Student: The target is a restriction endonuclease type II EcoRII C-terminal domain-containing protein from Alteromonas lipolytica.

Its sequence is: MSSSGNNFFDDFKSYLPTNEQLCRSSAERVIGEHKKDYVMSNFSELLEEMQEEIYKSYLKEQEVSGQKVIDEQIDKFGKINFSDVDKFLMSIFQSRKSRAGKAFEFIIRELFIRAGVPFSEQITVDGAKPDFVMPSAEYFEERPLDCMLFTAKRTLRERWRQVVTEANKSYSYFLATLDEKVTESQLKQAATHKLYIVVPAQIKESNPVYSSSYNVLSFEQFFEIHLKPALNRWAS

The starting minibinder is: MFKEENFKGLTDEELKILIEKIKRVAKQVDPDDGWNLKKEFKEIVDKIAENLIKALPDKKEEIIKELLNL

Predicted structure:
């Protein structure tokens, strides 16, 4: 319990729930008791609803946590330390930036769990770490080329070279994104690396370049074309 | 947060410092990769300016000039 030496605006971050906590509570409100077949069939819509719900929940928690810090300063010192307001505002915006990218990954993880998608995390594959190795680390040890590697990156803009470099032509590699600006040339490059791009159905349907590209899948197409056949193979 | 009552007792020097600090943040806000960081910064600053005007109505023109064009 440090007294006057601490940056009281750093307490703001400690009062905020984690992205995982927000994702889990948002899933209870958005998904409720829906069964795995429903989640799989409506994945794109649920993903959009989850993003809206987590964002709304974060804004509510940001307001509550920020006001708590302000009230504590007023209680202890009689007023806000206005010399440190820039640090406080920057901590809010750095937190939002960090959380937005991580929230996308946590949403997909939660939806995969609710859809009954088998995976392991934190598995190194040829020097890279995809977010999910399907169906498991144990299966990857025995039959690595029969696994599916799945990564989530909310935006691809400056990361395109990294994404293509991490794709391995020997594996079934899938990249989920919300990016609407991947060009036809980039999609052709991804195809030469056997990289599938997975987007919400709404994005695929509204983007003529994506709609006409065989290696751009909606989440629902990913499930029907790739995951369900793989589940049958993995069960044998 | 930054409600009208949070600005109770704000001196002219403290108002100047607050305005300078908000402007400094405005120059550093990244427009990319987030929950609309630039839009959200503007909304927060607009709310702060609105509450400052309520707390310090005699400073209204200065607050508008300095904060609502960021």
């Amino acid at each position: 319990m440090s007294s006057s030496g601490n940056n009281f605006f750093d307490d703001f971050k400690s009062y905020l729930p984690t992205n995982e906590q927000l994702c889990r509570s948002s899933a209870e409100r958005v998904i409720g008791e829906h069964k795995k077949d429903y989640v799989m069939s409506n994945f794109s819509e649920l993903l959009e609803e989850m993003q809206e719900e987590i964002y709304k929940s974060y804004l509510k928690e940001q307001e509550v946590s920020g006001q708590k810090v302000i009230d504590e300063q007023i209680d202890k010192f009689g007023k806000i330390n206005f010399s440190d307001v820039d640090k406080f505002l920057m901590s809010i915006f750095q937190s939002r930036k960090s959380r937005a990218g991580k929230a996308f990954e946590f949403i997909i993880r939660e939806l995969f769990i609710r859809a009954g998608v088998p995976f392991s995390e934190q598995i190194t594959v040829d020097g890279a770490k995809p977010d999910f190795v399907m169906p498991s680390a144990e299966y990857f040890e025995e039959r690595p080329l029969d696994c599916m590697l799945f990564t989530a990156k909310r935006t691809l803009r400056e990361r395109w070279r990294q994404v293509v470099t991490e794709a391995n032509k020997s594996y079934s590699y899938f990249l989920a994104t919300l990016d609407e600006k991947v060009t036809e040339s980039q999609l052709k490059q991804a195809a030469t690396h056997k990289l599938y791009i997975v987007v919400p159905a709404q994005i695929k349907e509204s983007n003529p370049v994506y709609s006409s590209s065989y290696n751009v899948l909606s989440f629902e197409q990913f499930f029907e074309i790739h995951l369900k056949p793989a589940l049958n193979r993995w069960a044998s | 947060m930054f409600k009208e009552e949070n600005f109770k007792g704000l001196t002219d020097e403290e108002l100047k410092i607050l305005i300078e600090k908000i402007k400094r943040v405005a120059k550093q806000v990244d427009p990319d990769d987030g929950w609309n960081l630039k839009k959200e910064f503007k909304e927060i600053v607009d709310k702060i300016a609105e509450n400052l005007i309520k707390a310090l109505p005699d400073k209204k023109e200065e607050i508008i000039k300095e904060l609502l064009n960021l």

Tutor: All the structures and outcomes here are model predictions, with no experimental test behind them.

Student: With the starting binder as the reference, what do the substitutions K21S and V25L do?

Tutor: Predicted affinity falls. In the binder's first helix, Lys21 forms a salt bridge with target Asp86 and a hydrogen bond to the backbone of target Ser83, and the short serine loses both. Leu25 keeps valine's contacts with target Leu89 and Met90 but loses Asp86 and Phe93. Either substitution could be responsible.

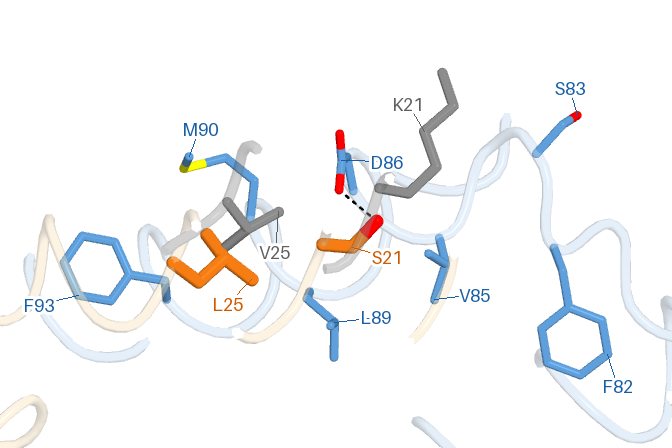
V25L and K21S near target Ser83, Asp86, Leu89, Met90 and Phe93, with old side chains gray, new ones orange and target residues blue. These views use one predicted model apiece and draw its polar contacts as dashes; the text goes by what most predictions agree on, which may be fewer bonds.

Student: What about F2L with I22V?

Tutor: This variant comes out behind in the prediction. Phe2, in the binder's opening loop, nestles among target Ile70, Ile80, Val85 and Phe88, whereas leucine reaches only Ile70. Binder position 22 just grazes target Leu89 either way, so the lost hydrophobic contact is the likelier cause.

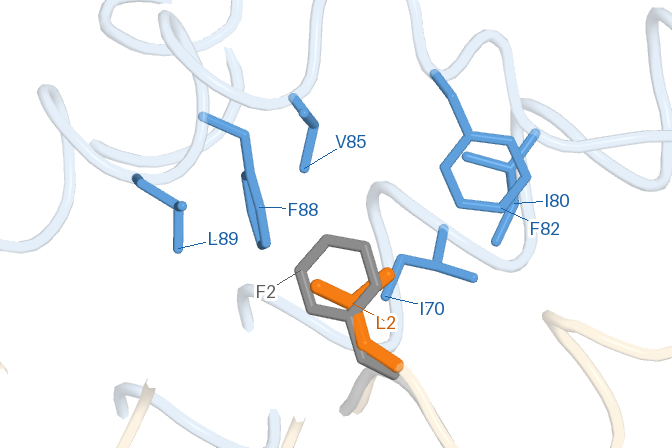
F2L beside target Ile70, Ile80, Val85 and Phe88.

Student: And K21Q alone?

Tutor: Predicted binding is essentially unchanged, so the reference stays. Glutamine gives up the salt bridge but hydrogen-bonds to the backbone of target Ser83, Val85 and Asp86, which may compensate.

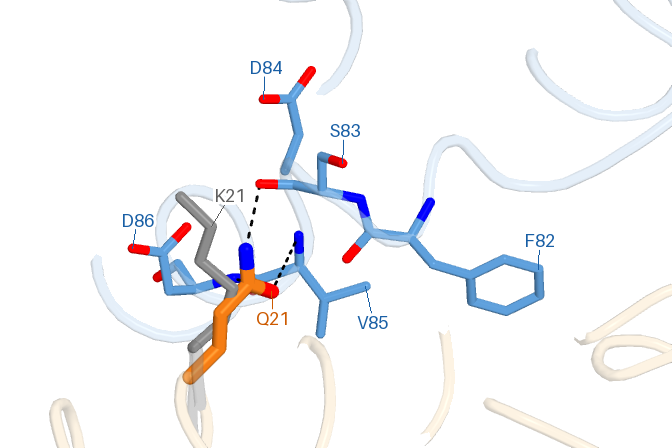
K21Q beside target Ser83, Val85 and Asp86.

Student: How do I22Q and Q28M fare together?

Tutor: The variant is expected to be a weaker binder. Both sit in the first helix, where position 22 still only brushes target Leu89 and position 28 still rests against target Met90. Binder Lys47 even gains a salt bridge with target Glu63, so the contacts don't explain the decline.

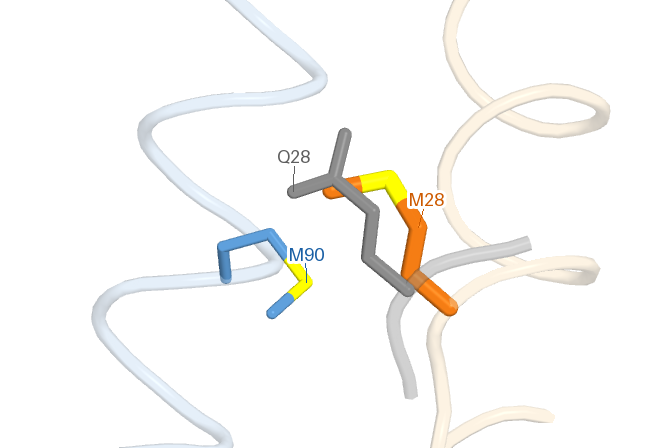
Q28M beside target Met90.

Student: What happens with F2I and K21H?

Tutor: Predicted affinity falls sharply. The binder cannot be placed reliably on the target, so there are no new contacts to interpret. The hydrophobic fit of Phe2 and the polar bonds of Lys21 are both at stake, and their effects can't be separated.

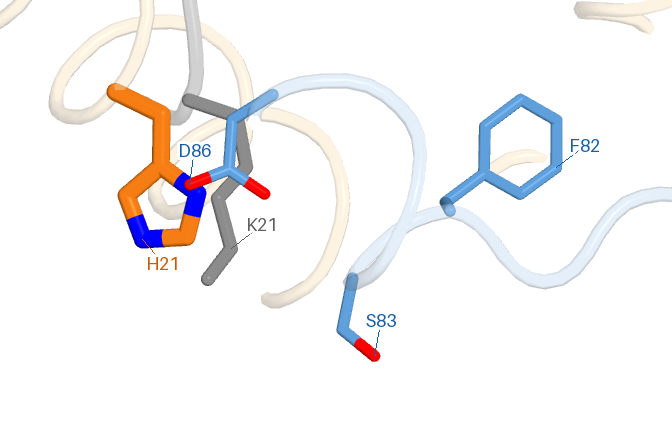
K21H with target Phe82, Ser83 and Asp86.

Student: What does Q28W do?

Tutor: It comes out about level in the prediction and isn't kept. Tryptophan retains the contact with target Met90 and adds Gln94, while binder Met1 loses a backbone hydrogen bond with target Gln67. There seems to be room for the large ring, but no net benefit.

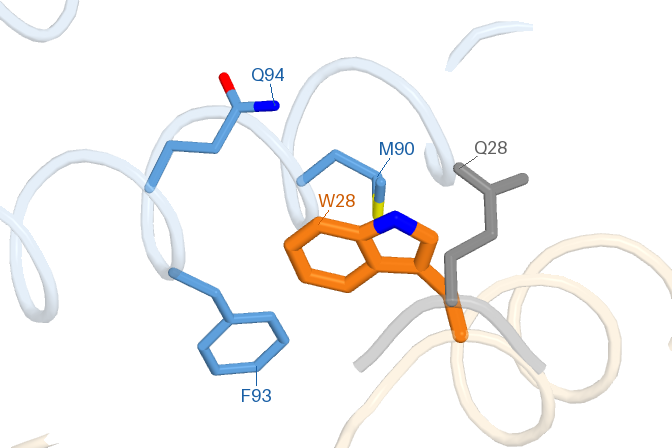
Q28W near target Met90, Phe93 and Gln94.

Student: And N6H with L37I?

Tutor: Predicted binding is about the same, and the reference holds. In the opening loop, His6 loses asparagine's hydrogen bond to target Gln67 and trades target Ile70 for Ile74. In the second helix, Ile37 stays against target Phe93 but touches Lys97 instead of Arg96. Binder Glu14 also loses its salt bridge to target Lys79, while binder Phe2 gains contact with target Phe82.

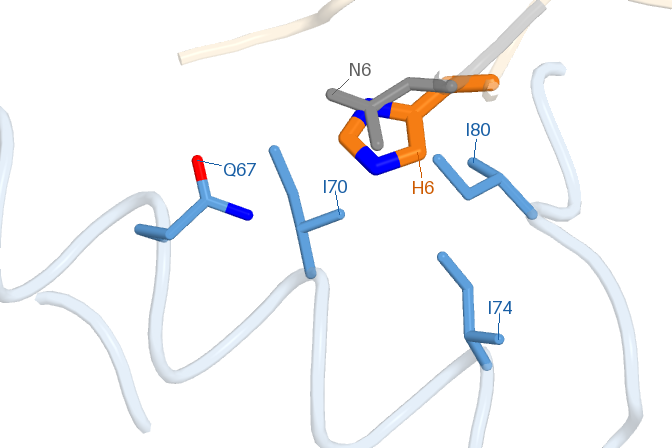
N6H among target Gln67, Ile70, Ile74 and Ile80.

Student: How about K21R with E40D?

Tutor: Predicted affinity holds steady, and neither is adopted. Both preserve charge, so Arg21 keeps the salt bridge to target Asp86, and Asp40, in the second helix, keeps the one to target Arg96. The shorter aspartate loses a hydrogen bond to target Tyr55, at no evident net cost.

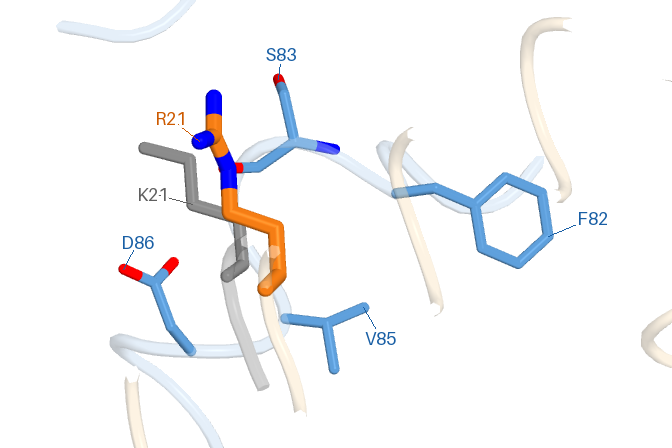
K21R beside target Ser83 and Asp86.

Student: What does V25I do?

Tutor: Predicted binding is reduced. Isoleucine meets the same target residues as valine: Asp86, Leu89, Met90 and Phe93. However, binder Phe2 loses target Ile80, and binder Leu18 loses target Phe82. Extra bulk here may nudge the binder out of position, which would also fit the earlier variant with leucine.

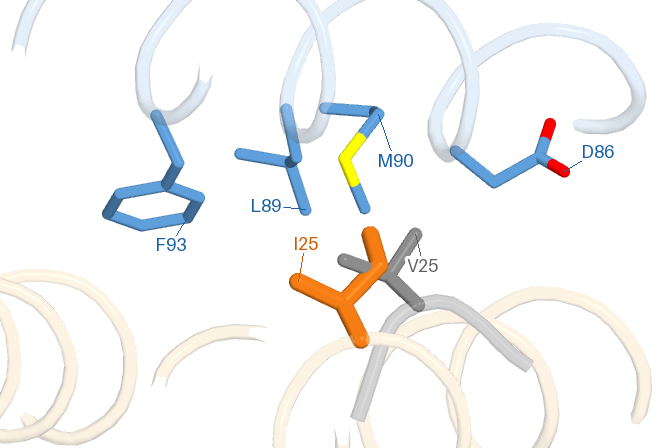
V25I against target Asp86, Leu89, Met90 and Phe93.

Student: And K47F?

Tutor: It comes out behind in the prediction. Lys47, in the second helix, lies just within reach of target Glu63, while phenylalanine finds no lasting partner. Losing a positive charge near that glutamate may matter, though the contact evidence is thin.

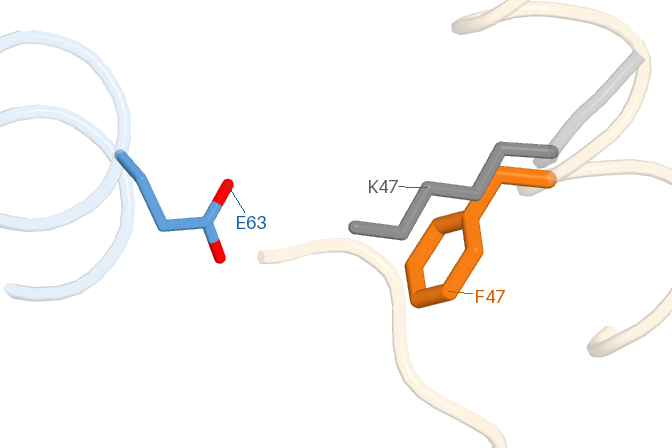
K47F with target Glu63.

Student: What about L10M with E43K?

Tutor: Predicted affinity rises, and this variant becomes the reference. Met10, in the opening loop, leans on target Phe82 as leucine did, and position 43 in the second helix has no stable target contact before or after. Binder Leu37 loses touch with target Arg96. Flexible methionine might fit the ring better, or the charge reversal might act at a distance, but the contacts don't settle it.

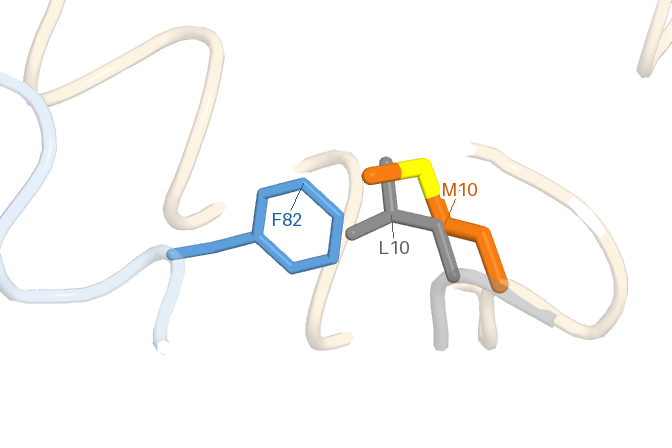
L10M beside target Phe82.

Student: What does L37D do on that background?

Tutor: Predicted binding is improved, so Asp37 is carried forward. It keeps leucine's contact with target Phe93 and adds a salt bridge to target Arg96, plausibly the source of the gain. Nearby, binder Glu40 picks up a hydrogen bond to target Gln62 and contact with target Phe93, which binder Val25 no longer touches.

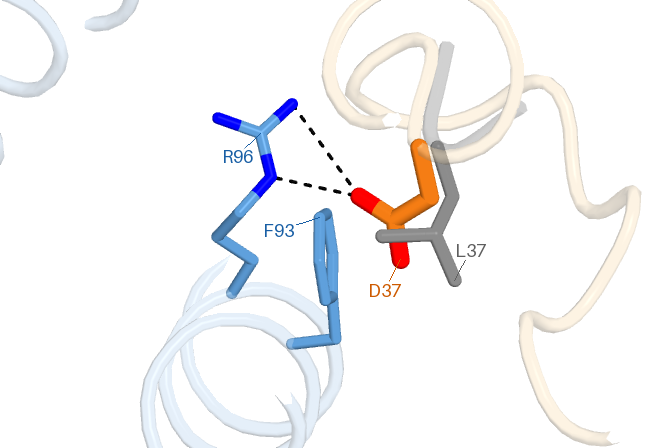
L37D beside target Phe93 and Arg96.

Student: How do N6E and K21R compare with this reference?

Tutor: They come out roughly even with it in the prediction and aren't kept. Asn6 touches target Ile80 in this reference, whereas Glu6 meets target Ile70 and Ile74 and hydrogen-bonds to Gln67. It also approaches the negative target Asp71, which may offset those gains. Arg21 reproduces lysine's contacts, and binder Asp30 loses its salt bridge to target Lys97.

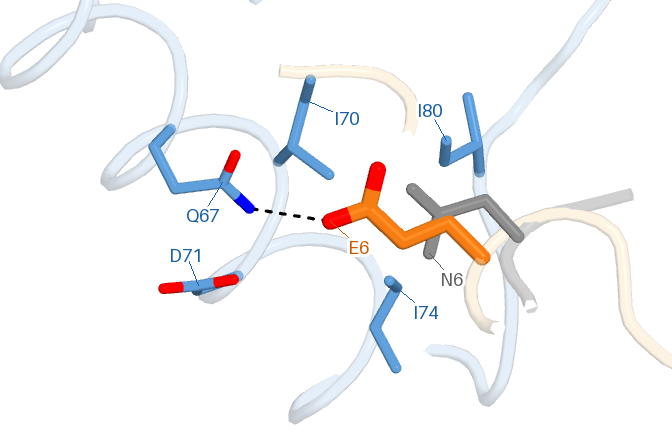
N6E near target Gln67, Ile70, Asp71 and Ile74.

Student: And F7V with Q28M?

Tutor: This is expected to be a weaker binder. Phe7, in the opening loop, lies against target Phe82, which the smaller valine scarcely reaches. Met28 keeps the contact with target Met90. Lost aromatic contact is a reasonable explanation, but Q28M has now appeared in two variants that fall behind, so it may contribute.

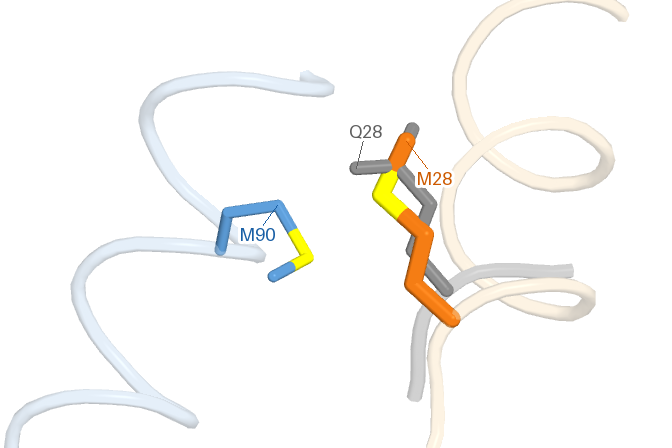
Q28M next to target Met90.

Student: What happens with N6V and V29I?

Tutor: The pair comes out ahead in the prediction and joins the reference. Val6 keeps the contact with target Ile80 and adds Phe82, placing a nonpolar side chain on a nonpolar patch. Ile29, in the loop between the helices, touches target Phe93 as valine did. Better hydrophobic fit at either site could account for the gain.

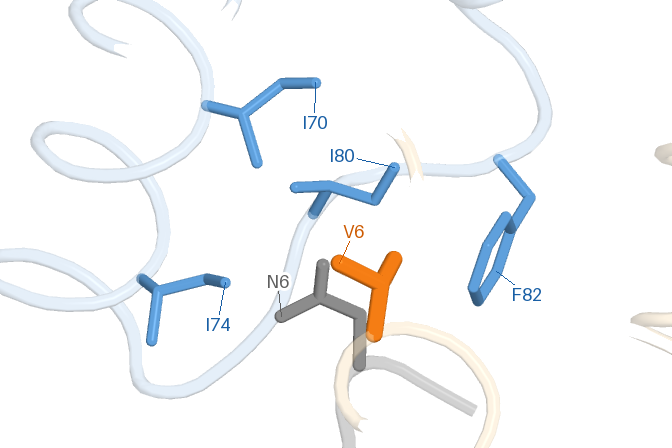
N6V near target Ile80 and Phe82.

Student: What about F2Y?

Tutor: Predicted binding is greatly reduced. Tyrosine keeps target Ile70 and Phe88 but loses Ile80 and Val85, and binder Met1 loses target Ile92. The added hydroxyl probably suits this hydrophobic pocket poorly, since it needs both space and a polar partner.

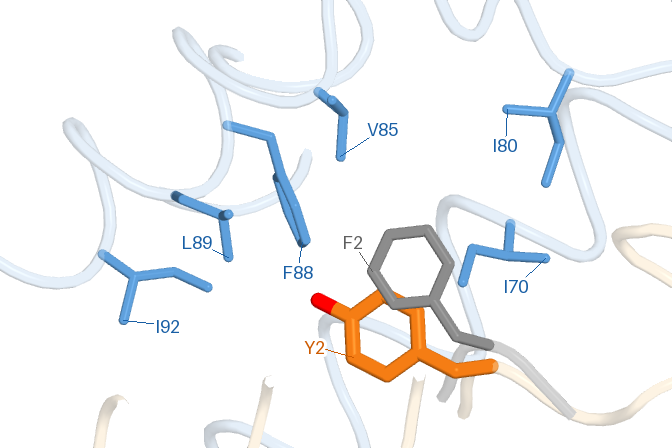
F2Y among target Ile70, Ile80, Val85 and Phe88.

Student: And W35F?

Tutor: That variant is expected to be a much weaker binder. Trp35, in the loop between the helices, touches target Tyr55, Tyr58, Arg96, Arg99 and Ala100. Phenylalanine keeps the backbone hydrogen bond with target Arg96 but rests only against Lys97 and Ala100, so the smaller ring apparently cannot span the site. New salt bridges from binder Asp33 and Asp37 to target Lys97 don't make up for it.

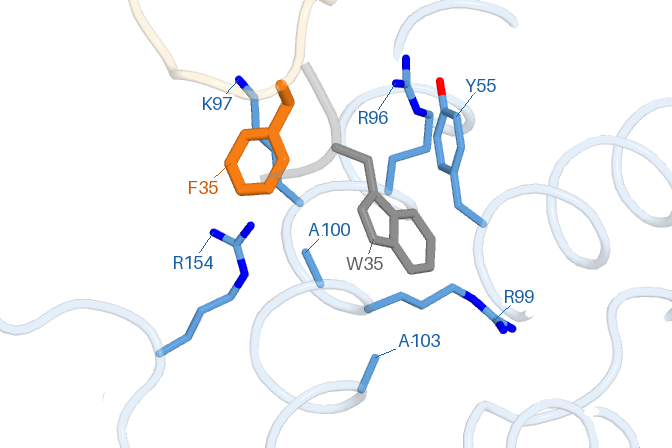
W35F near target Tyr55, Arg96, Lys97, Arg99 and Ala100.

Student: Which design is best overall?

Tutor: The one carrying N6V, L10M, V29I, L37D and E43K. It is expected to be a much stronger binder than the starting design, and its interface is predicted with confidence.

Its sequence is: MFKEEVFKGMTDEELKILIEKIKRVAKQIDPDDGWNDKKEFKKIVDKIAENLIKALPDKKEEIIKELLNL

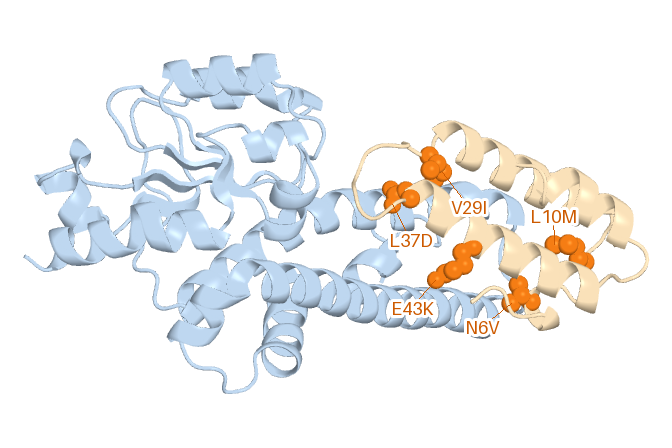
The whole final complex, with the target pale blue, the binder pale orange and side chains that differ from the start as orange spheres.

Student: So what does this target want from a binder?

Tutor: The predictions favor two aromatic anchors on the binder: Phe2 in the pocket of target Ile70, Ile80, Val85 and Phe88, and Trp35 reaching from target Tyr55 and Tyr58 to Ala100. They also favor nonpolar cover for two target rings. Binder Val6, Phe7, Met10 and Leu18 gather around target Phe82, while binder Ile29, Phe41 and Ile44 meet target Phe93. At binder position 25, compact valine is preferred against target Leu89 and Met90.

Around those contacts, the predictions favor complementary charge, most clearly binder Asp37 facing target Arg96. It is the only retained substitution examined alone, as the others arrive in pairs. Binder position 21 accepts lysine, arginine or glutamine, all long polar side chains able to bond with target Ser83 and Asp86.

In the binder, the predictions argue against replacing either anchor even with a similar aromatic, enlarging Val25, or exchanging Lys47 for phenylalanine. Shrinking Phe7 or Lys21 and placing methionine at position 28 also look unfavorable, though that evidence comes only from paired substitutions.